Student: The target is a chemotaxis protein from Caulobacterales: MSIHTQAEDTLQASVATTFGVLAWEMELAGARCIFLDSIIGEMMKSVPEDKREALVEGMHTVDLLSQQLTSLSAFARRMSGTIADDVSASVGHALGDITLGALADRMCSALGGEERGVNDREEAGDLDLF

The starting design is a 91-residue minibinder: SNKAMADVVIEKYRRTGEPRYRHILYSIAEQIFAKYGRGRVLSPEDREIARSILHTLSPKALETVLANAEKALTPEQFERFKELFYELLAQ

The predicted pose of the binder on its target:
């Protein structure tokens, strides 16, 4: 049986589009952090006061991560708008470095490639963003 | 769930008006419209998320969504985008 060693080594994509896809993924990851912060905030109501300091530090860390992701997204979106659409790069090896399969599949599809898991079906769940 | 996440971002945007939440809402809506533009049938959940976002955005923000979509899409894709956009706004 063929392994799914596809032609990702030859996949070419616009560099501008690549930055746009990165911006999109980082922004959605930031949204997940915002949601996590909301969940932690609700659970804080049930935590004894003498244990809350560690959770508050955790919430601050999640909020910082969210801000980092949205800031990096803004940077990537600016790069996407700055770089000419006809500047291309090979993205196949970079896509292969992504270990989270659903993410790799979304990015591959967005960059004009075929999904890597030919025999796999996209699973329902929280990791399947939109 | 995607609906739960979207609702949290909508609430934070309504409460604070901060641009970062607005940009996330743009991104969520854009992805739902992209699915539609590619010919996929939207789930009731995706339709409701997109509807809620469009009803949250100011008229100026809605103009921005339209302008950006027109620049980013082919004329055919933009017409499909507008069909869904106005359908959801009317609901």
């Amino acid at each position: 049986m063929s392994i799914h060693t596809q032609a990702e080594d030859t996949l070419q994509a616009s560099v501008a589009t690549t930055f746009g896809v990165l911006a999109w993924e980082m922004e959605l990851a930031g949204a997940r952090c915002i949601f996590l912060d909301s969940i932690i905030g609700e659970m804080m109501k049930s935590v004894p006061e003498d244990k809350r300091e560690a959770l508050v530090e955790g919430m601050h860390t999640v909020d910082l991560l969210s801000q980092q992701l949205t800031s990096l997204s803004a940077f990537a979106r600016r790069m996407s708008g700055t770089i000419a659409d006809d500047v291309s790069a090979s993205v196949g090896h970079a896509l292969g470095d992504i270990t989270l399969g659903a993410l790799a599949d979304r990015m591959c599809s967005a960059l004009g490639g075929e999904e890597r898991g030919v025999n796999d079906r996209e699973e329902a769940g929280d990791l399947d963003l939109f | 769930s995607n609906k739960a996440m979207a609702d949290v971002v909508i609430e934070k945007y309504r409460r604070t008006g901060e641009p970062r939440y607005r940009h996330i809402l743009y991104s969520i809506a854009e992805q739902i419209f992209a699915k539609y533009g590619r010919g996929r049938v939207l789930s009731p959940e995706d339709r409701e998320i997109a509807r809620s976002i469009l009803h949250t955005l100011s008229p100026k923000a809605l103009e921005t969504v339209l302008a950006n979509a027109e620049k980013a899409l082919t004329p055919e894709q933009f017409e499909r985008f507008k069909e869904l956009f106005y359908e959801l706004l009317a609901q």

Where do they meet?

Tutor: The binder's first helix lies against target Ala31, Ile34 and Phe35. Its second reaches target Trp24, the charged Glu27, Asp63 and Arg77, and Phe130 at the chain's end. Every structure and outcome here is computed rather than measured.

Student: The first round is S27M. Binder Ser27, in helix 2, hydrogen-bonds to target Glu27 and Arg77. What happens?

Tutor: Predicted affinity is about level with the parent, the best design so far, which stays. Methionine rests against target Trp24, Glu27 and Arg77, so added packing may offset the lost hydrogen bonds.

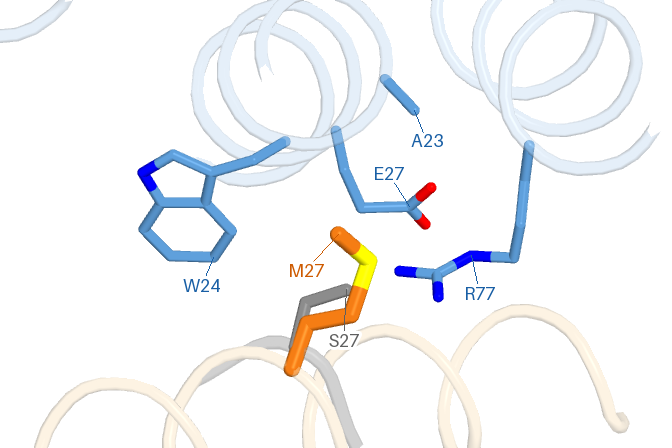
S27M near target Trp24, Glu27 and Arg77, with the old side chain gray, the new one orange and target residues blue. Each close-up shows one of several predicted models, with close polar atoms joined by dashes; the description keeps to bonds found in a majority of the models.

Student: And R20H? Binder Arg20, also in helix 2, forms a salt bridge with target Asp63.

Tutor: Predicted affinity decreases. No reliable pose emerges, but histidine, shorter and mostly neutral, probably cannot keep that bridge.

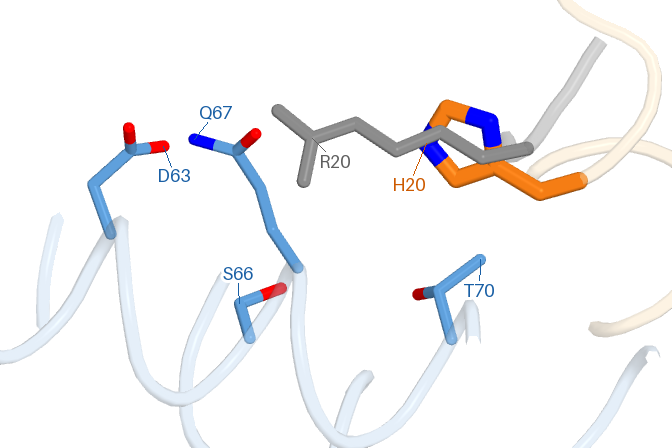
R20H with target Asp63, Gln67 and Thr70.

Student: What about A4W, where the helix 1 alanine touches target Phe35?

Tutor: It decreases predicted affinity. The binder's placement becomes uncertain, so crowding by the large ring is only a guess.

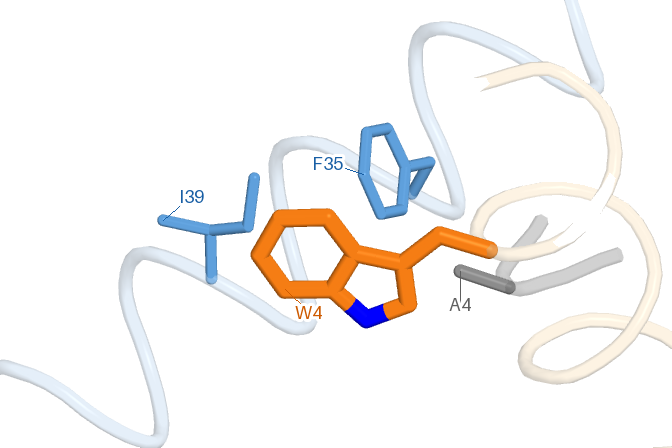
A4W beside target Phe35 and Ile39.

Student: Q31I replaces a helix 2 glutamine lying against target Trp24 and Phe130.

Tutor: Predicted affinity hardly moves. Isoleucine keeps both contacts and adds target Leu28, while binder Arg40 approaches target Arg121, a repulsion that might cancel any gain.

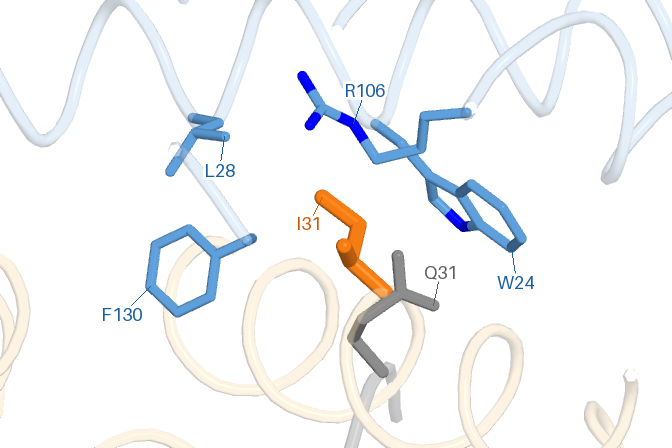
Q31I among target Trp24, Leu28 and Phe130.

Student: Suppose R20E comes with D46F? Binder Arg20 pairs with target Asp63, and binder Asp46, in helix 3, grazes target Phe130.

Tutor: Together they decrease predicted affinity, leaving no trustworthy pose. Charge reversal near target Asp63 is a plausible cause, though this round cannot separate the mutations.

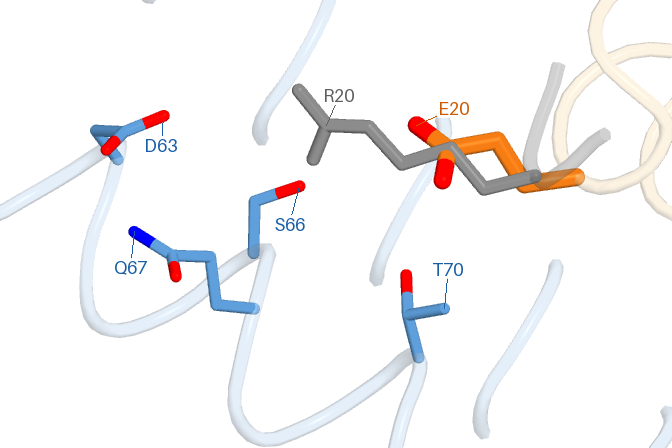
R20E near target Asp63, Ser66 and Thr70.

Student: A72M changes a helix 4 alanine with no steady target contact.

Tutor: Predicted affinity increases greatly, and this becomes the parent. Methionine reaches target Thr17, Gly20, Val21 and Trp24, and binder Glu30 and Ala34 also engage that tryptophan. The flexible, nonpolar chain probably fills the hollow left by the target's glycine, extending the interface.

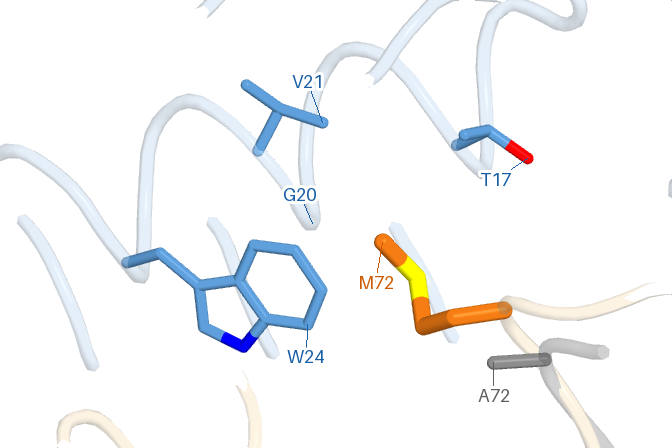
A72M with target Thr17, Gly20, Val21 and Trp24, the old binder overlaid on the new pose.

Student: How about R20L with Q31V? The arginine bridges to target Asp63, and the glutamine now touches target Trp24 and Leu28.

Tutor: There is a large decrease in predicted affinity. Leucine meets target Thr70 but makes no salt bridge, and valine retains only target Trp24. Either loss could contribute.

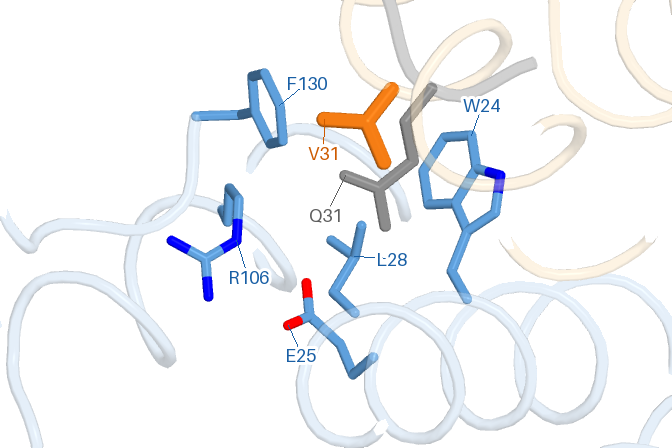
Q31V near target Trp24, Leu28 and Phe130.

Student: And R20E alone, replacing the partner of target Asp63?

Tutor: Predicted affinity decreases sharply. Glutamate merely brushes target Thr70, and binder Ile24 loses its contact there. Like histidine and leucine, it lacks arginine's lasting positive charge, which target Asp63 appears to favor.

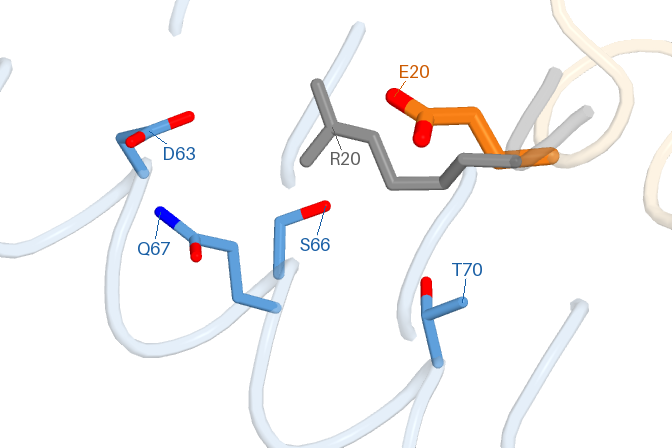
R20E with target Asp63, Gln67 and Thr70.

Student: S27G removes the serine that hydrogen-bonds to target Glu27 and Arg77 and now also touches target Trp24.

Tutor: Predicted affinity increases, so S27G joins A72M in the parent. Glycine scarcely contacts those residues, but binder Val9 gains target Ala31 and Ile34, and binder Ile24 gains target Gly30. Although glycine usually costs helix stability, losing the side chain may let the helices settle closer, as methionine would not.

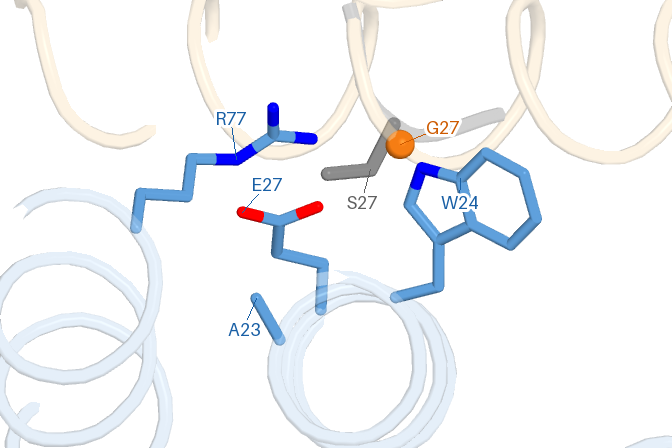
S27G opposite target Trp24, Glu27 and Arg77.

Student: Next is V9M with E45I. Binder Val9, in helix 1, sits on target Ala31 and Ile34; binder Glu45, in helix 3, has no stable contact.

Tutor: The pair decreases predicted affinity substantially. Methionine adds target Phe35 and isoleucine stays unengaged, while binder Asn2, Val8 and Ile24 each lose a contact. The longer side chain may wedge the surfaces apart, though E45I could also matter.

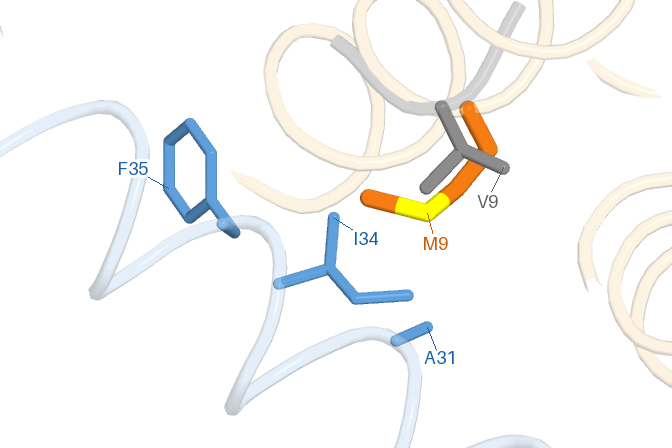
V9M beside target Ala31, Ile34 and Phe35.

Student: What of A34W with N68D? Binder Ala34, in helix 2, touches target Trp24, and binder Asn68, in helix 4, just reaches target Arg77.

Tutor: Predicted affinity decreases greatly. The new tryptophan contacts target Trp24 and Ala110, and aspartate bridges to target Arg77. However, binder Gln31 loses a hydrogen bond to the target backbone, and binder Arg38 and Met72 lose some packing. The added bulk may displace these neighbors, but neither mutation is tested alone.

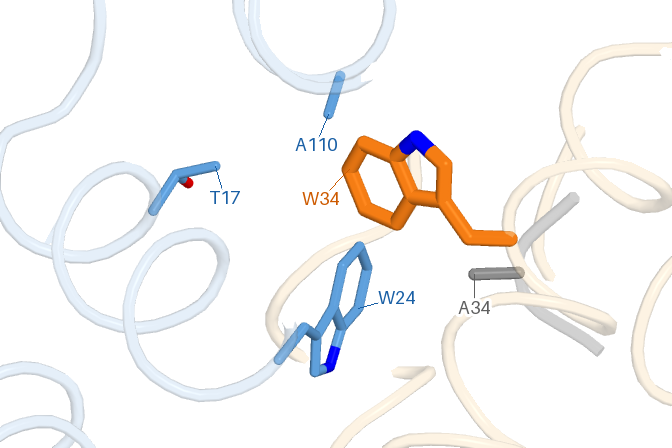
A34W among target Thr17, Trp24 and Ala110.

Student: Y21R swaps the helix 2 tyrosine resting on target Ile34.

Tutor: A steep decrease in predicted affinity follows. Arginine hardly reaches that isoleucine, and binder Ile24 loses target Thr70, although binder His23 gains contacts. The nonpolar patch likely prefers an aromatic ring to a charge.

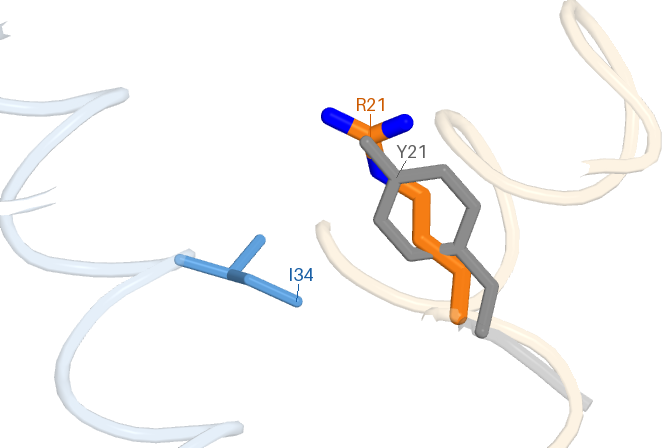
Y21R next to target Ile34.

Student: And I49V, where the helix 3 isoleucine leans on target Phe130?

Tutor: Predicted affinity is essentially unchanged. Valine only skims the ring, suggesting that this particular contact contributes little.

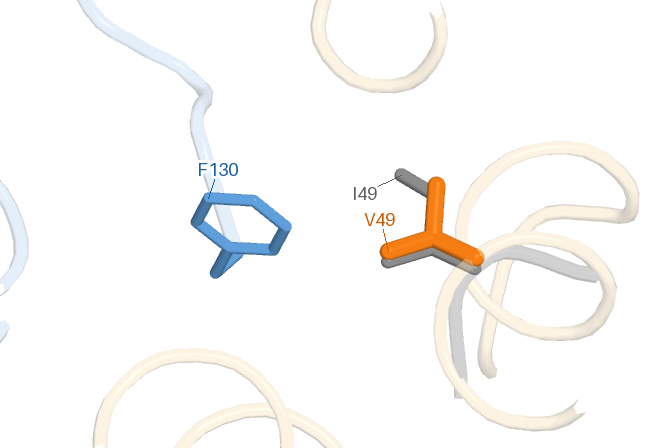
I49V beside target Phe130.

Student: N2E alters a helix 1 asparagine that also touches target Phe130.

Tutor: Predicted affinity holds steady. Glutamate keeps that contact and bridges to target Arg32, while binder Arg40 loses its bridge to target Glu115. The two changes may balance.

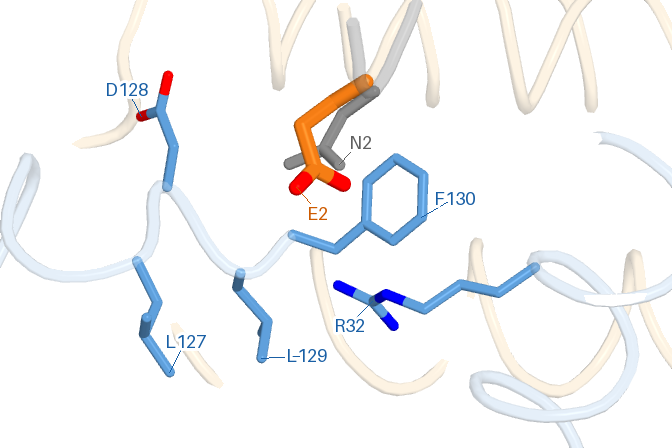
N2E near target Arg32 and Phe130.

Student: What does A6F do? That helix 1 alanine has no consistent contact with the target.

Tutor: It decreases predicted affinity. Phenylalanine reaches target Leu28, Leu129 and Phe130, but binder Ile28 and Ile32 lose their hold on the last of these. The new ring seems to compete with existing packing.

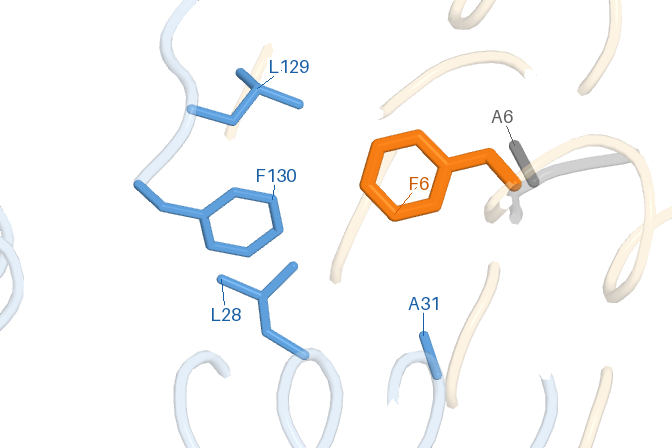
A6F among target Leu28, Leu129 and Phe130.

Student: I28V shortens a helix 2 side chain that meets target Phe130.

Tutor: Predicted affinity stays about the same, and the parent stands. Valine still touches the ring, so the extra methyl group looks dispensable.

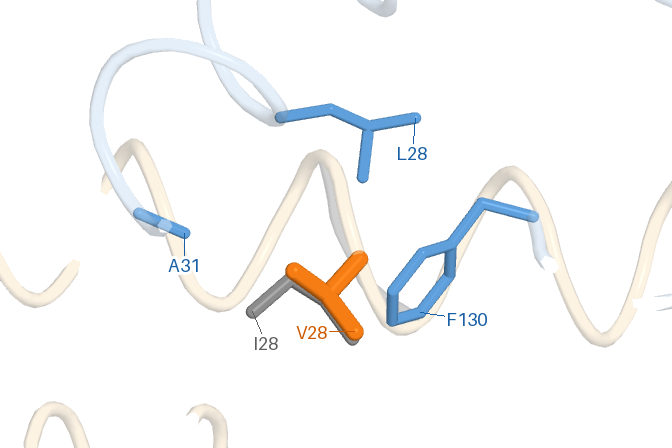
I28V with target Leu28, Ala31 and Phe130.

Student: Then H23Q with R40K? Binder His23, in helix 2, grazes target Glu27, and binder Arg40, in a loop, pairs with target Glu115.

Tutor: Predicted affinity increases, and both mutations enter the parent. Glutamine lies against target Glu27 and Ala74 and hydrogen-bonds to target Ser73 and the Thr70 backbone. Lysine bridges to target Asp126, hydrogen-bonds to target Ser109 and touches target Glu122. Both seem to suit their polar surroundings better, but the credit cannot be divided.

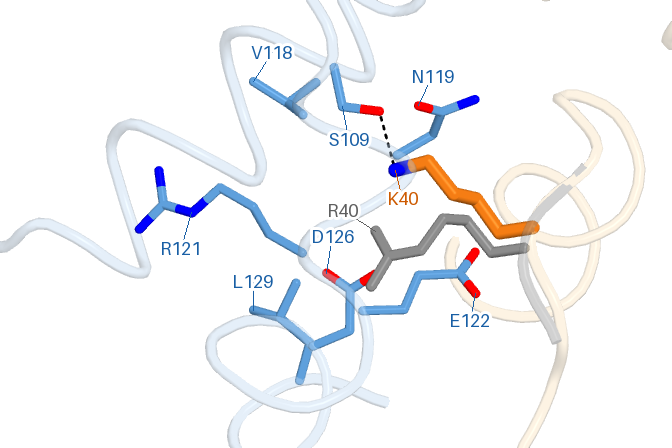
R40K near target Ser109, Glu122 and Asp126.

Student: E30I replaces a helix 2 glutamate that rests on target Trp24, hydrogen-bonds to it and forms a salt bridge with target Arg77.

Tutor: Predicted affinity decreases by a wide margin. Isoleucine preserves the packing but neither polar interaction, and binder Gln31 loses its hydrogen bond to the target backbone. Nonpolar contact alone apparently cannot replace the carboxylate.

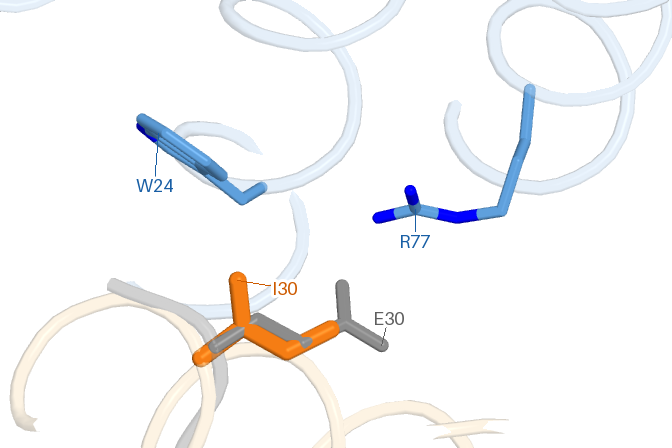
E30I beside target Trp24 and Arg77.

Student: And I28V on this parent, where the isoleucine still touches target Phe130?

Tutor: Again there is no appreciable change in predicted affinity, and the parent stays. Valine maintains the contact, which probably suffices.

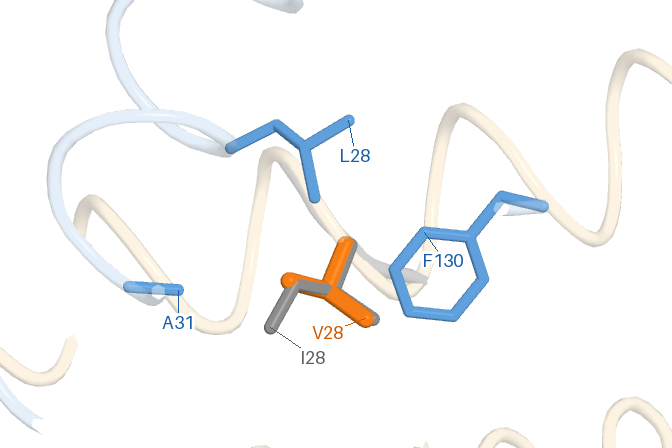
I28V near target Leu28, Ala31 and Phe130.

Student: Which design ranks best overall?

Tutor: The one carrying A72M, S27G, H23Q and R40K, with a confidently modelled interface and predicted affinity far above the start: SNKAMADVVIEKYRRTGEPRYRQILYGIAEQIFAKYGRGKVLSPEDREIARSILHTLSPKALETVLANAEKMLTPEQFERFKELFYELLAQ

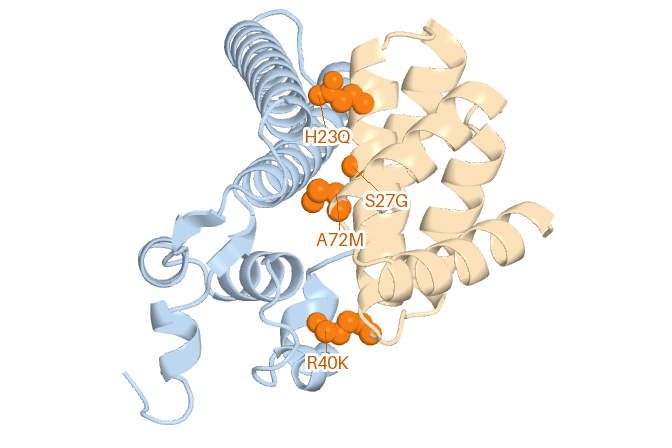
The final complex, with the target pale blue, the binder pale orange and side chains differing from the start as orange spheres.

Student: So what does this target want from a binder?

Tutor: The predictions favor nonpolar packing alongside well-placed charges. Binder Met72, the largest gain, covers the target patch from Thr17 to Trp24, and binder Tyr21 covers target Ile34. Binder Arg20 supplies a positive charge for target Asp63, and binder Glu30 a negative one for target Arg77. Glycine is preferred at binder position 27, as are Gln23 and Lys40 taken together. Around target Phe130, binder positions 2, 28 and 49 tolerate modest changes.

The predictions disfavor removing those two charges or putting arginine at binder position 21. They also argue against bulk at binder positions 4 and 6, and possibly 9 and 34, which change only alongside other mutations. A larger side chain can make new contacts and still lower predicted affinity, apparently by costing its neighbors theirs.